Biochemist: The target is a GFA family protein from the Rhizobium/Agrobacterium group: MENEQSSFTAPKITRGSCLCAAVHWEFRGEIPDATICNCTACRRYGVLWAYDYDGYAITVDDPNGHLVPYQRGSKVLSFTFCKVCGNVVSWRSNTTGPDGKVRIAVNLRLAEPEAVASIKVLRFDGLDSYEDLPVDGRTVGHIWF

The starting design is a 71-residue minibinder: MSEREKRLRELALILMRELGGEIEHTHGPNSPPVRKAIDLMKEKYGEYYTDEEIEEALELLKKIFFEEDKQ

Predicted structure:
Amino acid sequence: MENEQSSFTAPKITRGSCLCAAVHWEFRGEIPDATICNCTACRRYGVLWAYDYDGYAITVDDPNGHLVPYQRGSKVLSFTFCKVCGNVVSWRSNTTGPDGKVRIAVNLRLAEPEAVASIKVLRFDGLDSYEDLPVDGRTVGHIWF
Amino acid sequence: MSEREKRLRELALILMRELGGEIEHTHGPNSPPVRKAIDLMKEKYGEYYTDEEIEEALELLKKIFFEEDKQ
């Protein structure tokens, strides 16, 4: 039983913070999937990414300037870390994409577990095929809790 | 190196600068956001490169990313 008024309620906002609470992010709206990438960087960071565009669904708030970047190779993107507590916060493009937006992802590990537990996991093979692996129905709650 | 190989290398560098942050560590090439970004590149550079050349240069760009990941 669903009515028109319930569809106009305020959008969901998912929030995360680094361990020392100095850096925060928000994801506005539904998070469509939580991505695991198996490349050598992503597997070491151990994160699940939620992707969108900077200033659209995702904002990152760093009022005290704790974020530091790590870049490698072509340097088309930065992984960002809180310099105080070491948490990986985001993945952010260093360039503007063809649609005029900047690609960004936030680390879902920084959210309360219950807030992200039902999000479907997507595995991306960044080591070899450069393809999304078949969806197997697992959620964040099945693999991280 | 052939003229075709030179064109593909030049295109791969263009794609790295303008598309790399859209495709590295994100989703496969058939996912909607990545496919949309690739299609925009085809539209932007269609006067200079064929769709086939763009797809081939994307395969070269993937190899570059794989080699960088090994470092």
């Amino acid at each position: 039983m669903e009515n028109e008024q319930s569809s106009f309620t305020a959008p969901k906002i998912t929030r995360g913070s680094c361990l020392c609470a100095a850096v925060h992010w928000e994801f506005r709206g539904e998070i469509p999937d939580a991505t695991i990438c198996n490349c050598t960087a992503c597997r070491r960071y151990g994160v699940l990414w939620a992707y969108d565009y900077d200033g659209y669904a995702i904002t990152v708030d760093d009022p005290n300037g704790h974020l530091v970047p790590y870049q490698r190779g072509s340097k088309v993107l930065s992984f960002t870390f809180c310099k105080v507590c070491g948490n990986v916060v985001s993945w952010r493009s260093n360039t503007t994409g063809p649609d005029g937006k900047v690609r960004i992802a936030v680390n879902l590990r920084l959210a309360e577990p219950e807030a992200v537990a039902s999000i479907k996991v997507l595995r991306f093979d960044g080591l070899d095929s450069y393809e999304d692996l078949p969806v197997d129905g697992r959620t964040v709650g099945h693999i991280w809790f | 190196m052939s003229e075709r190989e030179k064109r593909l290398r030049e295109l791969a560098l263009i794609l790295m600068r303008e598309l790399g942050g859209e495709i590295e560590h994100t989703h496969g090439p058939n996912s909607p956001p990545v496919r949309k970004a690739i299609d925009l590149m085809k539209e932007k550079y269609g006067e200079y490169y064929t769709d086939e050349e763009i797809e081939e240069a994307l395969e070269l760009l993937k190899k570059i990313f794989f080699e960088e990941d090994k470092q």

How does it sit?

Structural biologist: The structures and binding effects here are computed, so they are presumably sensible guesses, but none is a measurement. The binder's first two helices meet the target loop around P98. The loop between them lies across target Y51, L77 and W91, while helix 3 reaches target T40, S74 and Y130.

Biochemist: The first round makes the binder replacements G21→Y and N30→K. What happens?

Structural biologist: G21 in helix 1 grazes target V76, S93 and T95, while loop residue N30 has no steady partner. The variant ranks far lower, with no reliable pose. Tyrosine may not fit the space beside glycine, but neither replacement is tested alone.

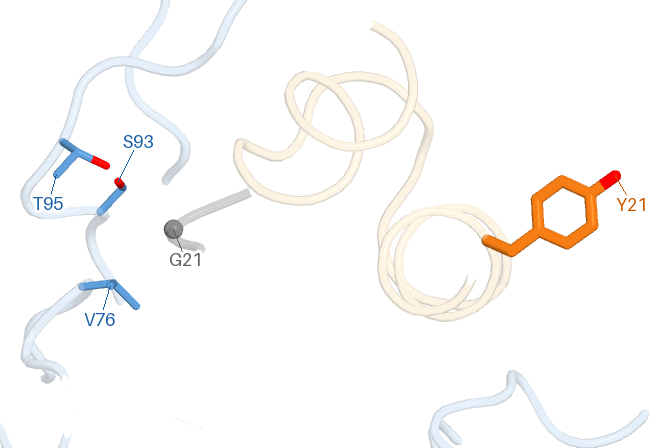
G21→Y overlaid on the earlier pose near target V76, S93 and T95, with the old residue gray, the new orange and the target blue. In every panel, a dashed line is a polar contact in that particular model; the text follows the consensus of the predictions, so the two can differ.

Biochemist: What about H25→W with A37→M?

Structural biologist: Loop residue H25 nestles against target C39, L77 and W91, and A37 in helix 2 touches target P98. The pair is predicted to impair binding greatly, and the pose becomes uncertain. Either larger side chain could be crowding the interface.

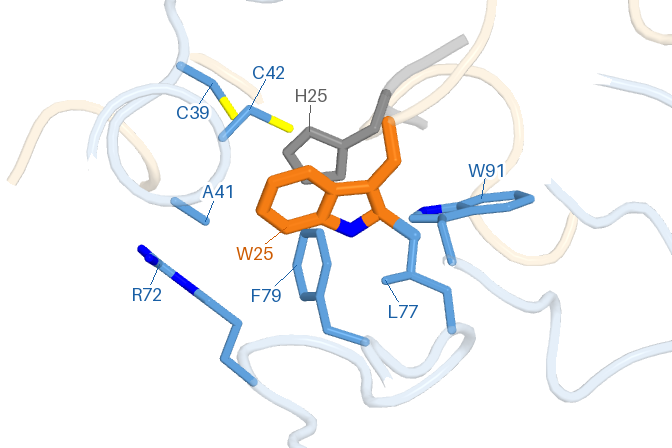
H25→W among target C39, L77, F79 and W91.

Biochemist: And E68→P alone?

Structural biologist: E68 in helix 3 lies against target G73 and S74, hydrogen bonding to the latter. Proline ranks far lower and gives no dependable pose. Lacking a backbone amide hydrogen, it probably distorts the helix end.

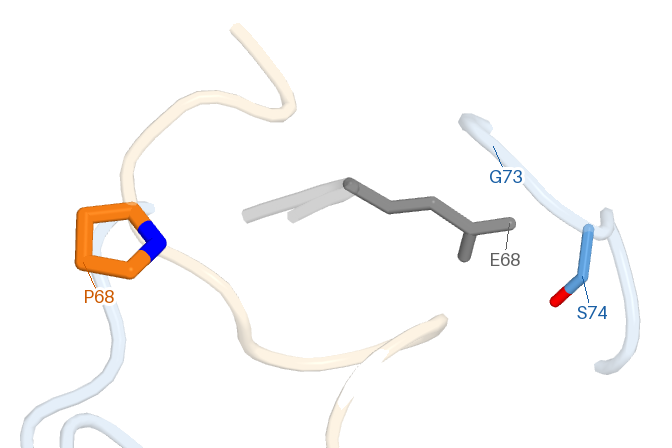
E68→P overlaid on the earlier pose beside target G73 and S74.

Biochemist: How does H27→S fare?

Structural biologist: This loop histidine rests on target Y51. The variant is predicted to bind more weakly. Its placement is unclear, but serine presumably cannot replace the contact between rings.

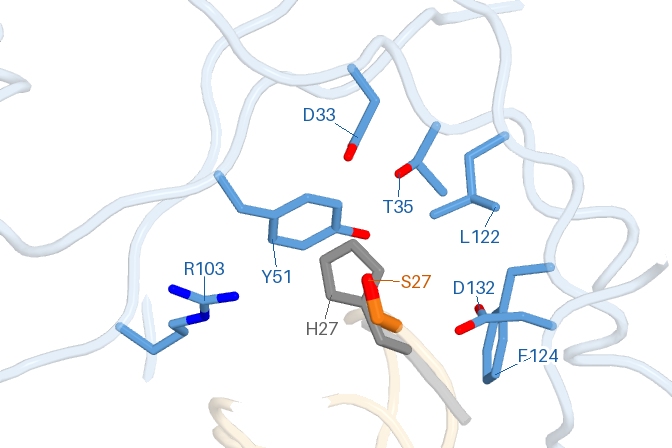
H27→S near target Y51, R103 and D132.

Biochemist: What does F66→I do?

Structural biologist: F66 in helix 3 sits against target L127, D128 and Y130. Isoleucine ranks far higher, giving a new running best. It keeps those partners, while binder F65 gains target Y130 and binder H25 gains target F79, though binder I23 loses a backbone hydrogen bond. The smaller hydrophobic group may let its neighbors settle closer.

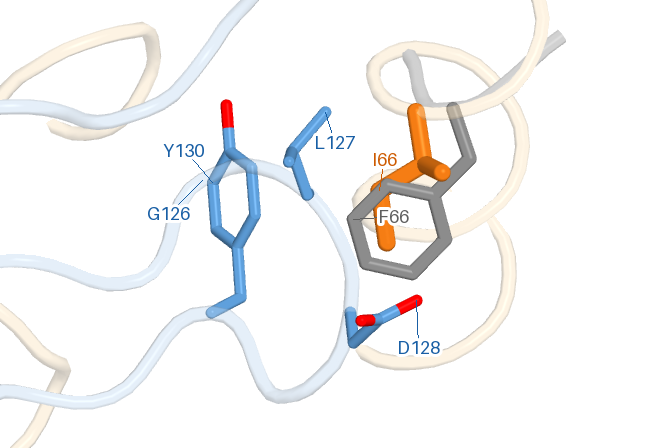
F66→I beside target L127, D128 and Y130.

Biochemist: With I66 carried forward, what about F65→R?

Structural biologist: F65 in helix 3 covers target V76 and Y130. Arginine is predicted to impair binding. It retains Y130 and hydrogen bonds to target S74, but leaves V76, and the binder loop loses some packing. This patch seems to prefer a nonpolar ring.

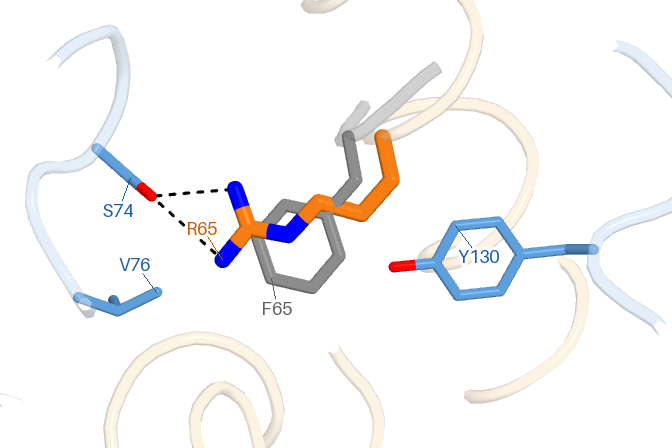
F65→R near target S74, V76 and Y130.

Biochemist: And L19→R with L40→Y?

Structural biologist: These leucines, in helices 1 and 2, both touch target P98, and L40 also reaches target D99. The ranking hardly moves, so neither replacement is kept. Both new residues still meet P98, and R19 hydrogen bonds to the backbone of target T96. Binder E22 loses target Y53, perhaps offsetting that gain.

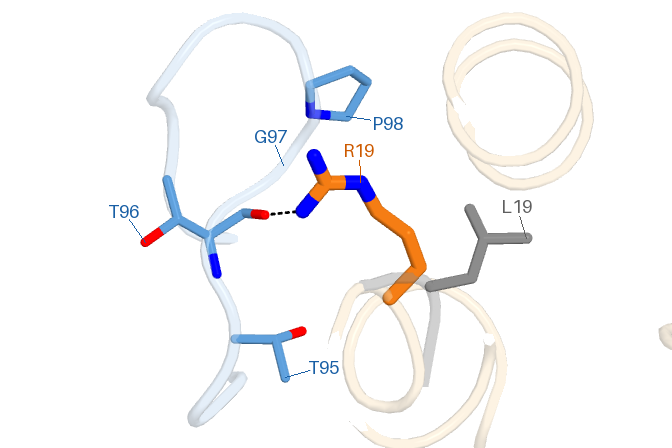
L19→R beside target T96, G97 and P98.

Biochemist: What comes of E24→W with I66→F?

Structural biologist: Loop residue E24 leans on target V76 and L77, and I66 on target L127, D128 and Y130. Predicted binding is far weaker, with no trustworthy pose. Undoing the helpful isoleucine could explain that, so tryptophan's share is unknown.

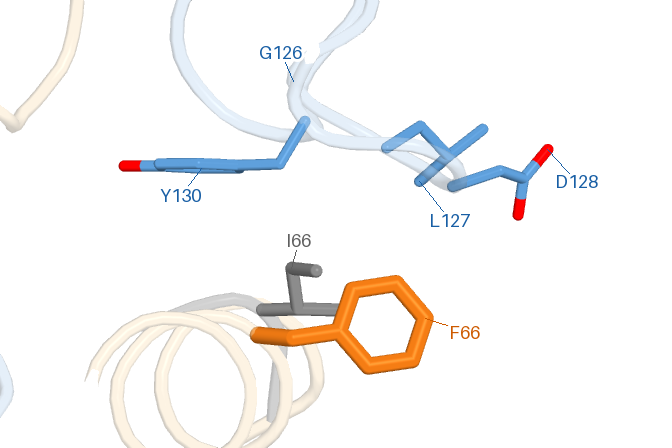
I66→F near target L127, D128 and Y130.

Biochemist: How about H25→G?

Structural biologist: H25 now touches target C39, C42, L77, F79 and W91, and its backbone hydrogen bonds to target Y51. Glycine ranks about the same and is not adopted. The side-chain packing disappears, but the backbone keeps its bond and adds another to target Y130. Backbone bonding may matter more here than the ring.

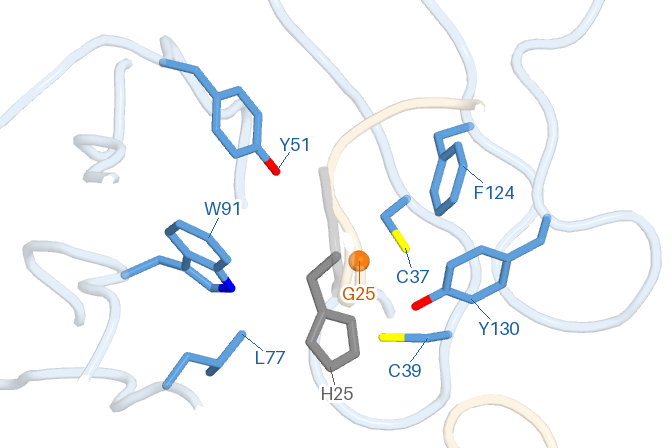
H25→G among target C39, Y51, W91 and Y130.

Biochemist: And H25→V together with E18→S?

Structural biologist: H25 starts from those same contacts, while E18 in helix 1 only brushes target T96 to P98. This round ranks lower. Valine meets target Y51 and W91, and S18 stays peripheral, but binder G28 and P29 lose target D132 and E131. Branching near the backbone might shift the loop, although valine's effect is not isolated.

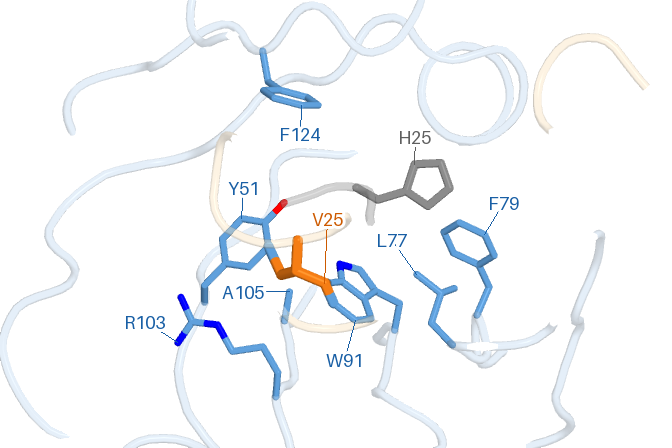
H25→V near target Y51, L77 and W91.

Biochemist: What about E24→D, P33→V and E68→L?

Structural biologist: E24 contacts target V76 and L77, P33 in helix 2 meets target R103, and E68 hydrogen bonds to target S74. Together the replacements are predicted to improve binding, and all enter the running best. D24 keeps its packing and hydrogen bonds to S74, L68 lies against target G73 and S74, and V33 only skims R103. Aspartate may take over the polar role of E68, but the credit cannot be divided.

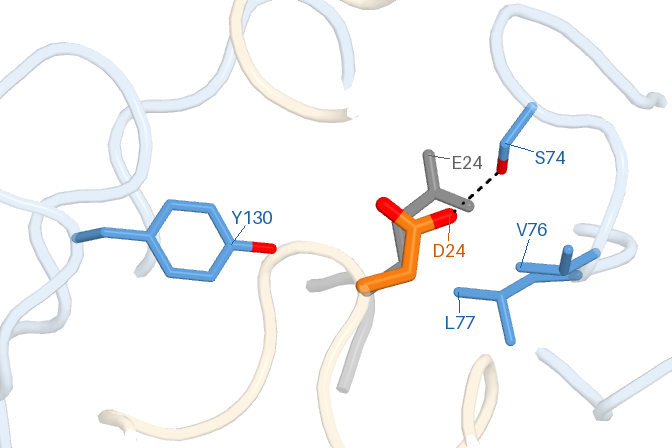
E24→D beside target S74, V76 and L77.

Biochemist: From there, what do G20→A and S31→H do?

Structural biologist: G20 in helix 1 scarcely reaches target V76 and L77, and loop residue S31 just brushes target D132. Predicted binding is essentially unchanged, so the running best stands. A20 settles against V76 and H31 stays marginal, while binder F65 loses target S74, possibly an even trade.

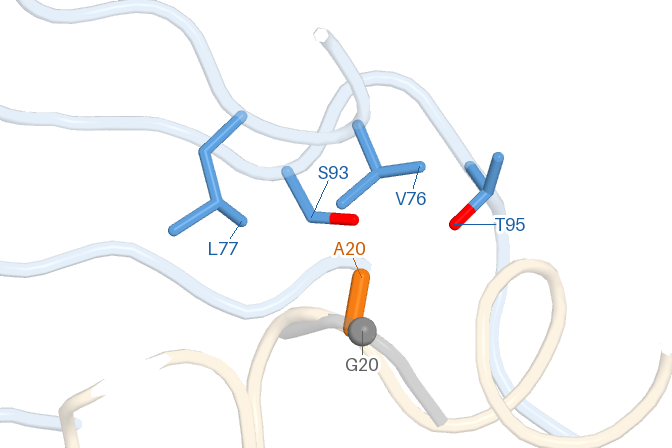
G20→A near target V76 and L77.

Biochemist: And H25→Q?

Structural biologist: In this running best, H25 touches target C39, G126 and Y130, with hydrogen bonds to the latter two. Glutamine ranks about level, and histidine stays. Both bonds survive, probably because the amide can mimic a histidine nitrogen and the other bond uses the binder's backbone.

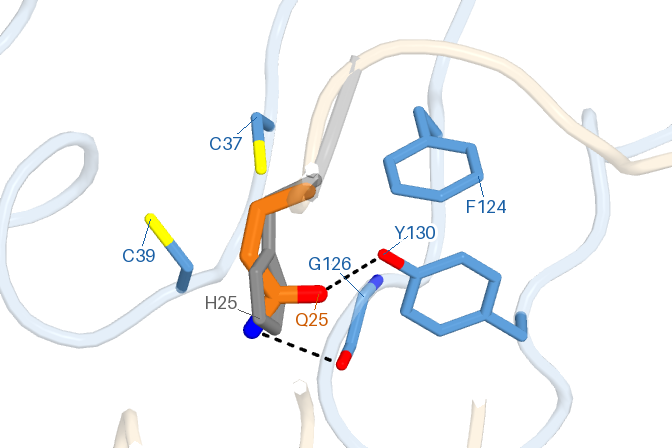
H25→Q among target C39, G126 and Y130.

Biochemist: How do E18→S, E22→M and D24→Y fare?

Structural biologist: E18 is peripheral, E22 in helix 1 hydrogen bonds to target Y53, and D24 to target S74. The combination ranks far lower. S18 and M22 make only glancing contact, while Y24 still lies on target V76 and L77. Losing both hydrogen bonds is a plausible cause, though no single replacement can be blamed.

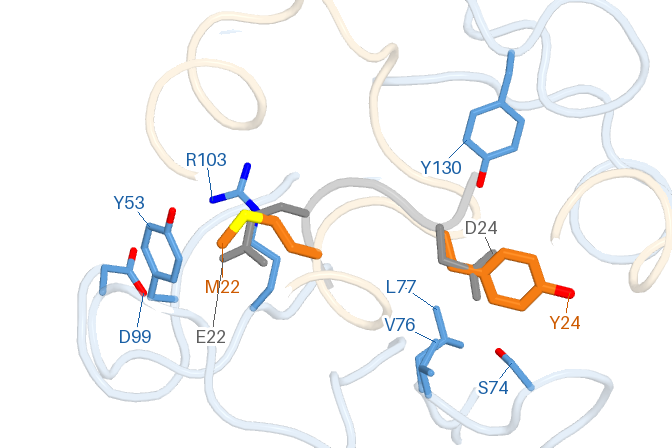
D24→Y and E22→M near target Y53, S74, V76 and L77.

Biochemist: What about L19→A with P29→S?

Structural biologist: L19 rests on target P98, and loop residue P29 on target E131. This variant is predicted to bind more tightly and becomes the running best. A19 still reaches P98, and S29 hydrogen bonds to E131 through both backbone and side chain. Binder K36 also gains a salt bridge to target D99. These polar links may explain the gain, which belongs to the pair.

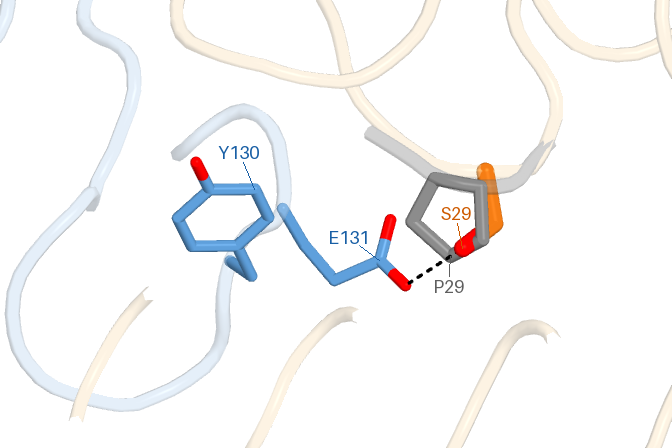
P29→S beside target Y130 and E131.

Biochemist: And D24→A with A37→E?

Structural biologist: D24 now hydrogen bonds to target S74 and Y130 and touches target L77, while A37 grazes target P98. The pair ranks lower. A24 loses those bonds, E37 puts negative charge near target D99, and binder E22 loses target Y53. Lost bonding and repulsion could both contribute.

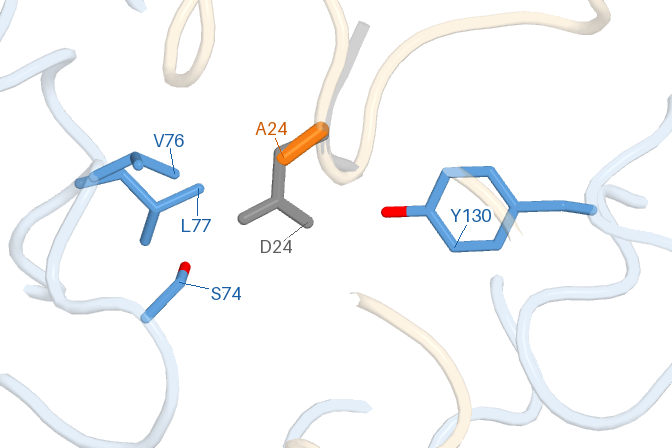
D24→A near target S74, L77 and Y130.

Biochemist: Which design comes out best overall?

Structural biologist: The one carrying L19→A, E24→D, P29→S, P33→V, F66→I and E68→L. It ranks far higher than the start, with a confidently predicted interface: MSEREKRLRELALILMREAGGEIDHTHGSNSPVVRKAIDLMKEKYGEYYTDEEIEEALELLKKIFIELDKQ

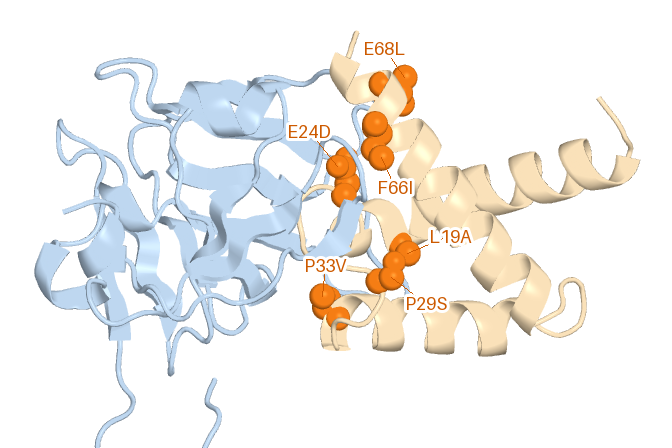
The final complex, with the target pale blue, the binder pale orange and side chains that differ from the start as orange spheres.

Biochemist: So what does this target want from a binder?

Structural biologist: The predictions most clearly favor hydrophobic packing around target Y130, with isoleucine over phenylalanine at binder position 66 and phenylalanine over arginine at 65. They also favor histidine over serine at 27, against target Y51. Combined replacements suggest hydrogen bonding side chains at binder 22, 24 and 29: glutamate for target Y53, aspartate for target S74 and serine for target E131. Binder D69 pairs with target T40 and R72 in the starting and final models, but its importance is untested.

Binder position 25 accepts histidine, glutamine or glycine. The predictions argue against proline at 68 and, less certainly because other replacements came along, against tyrosine at 21, aromatics or alanine at 24, tryptophan or valine at 25, and an acid at 37 facing target D99.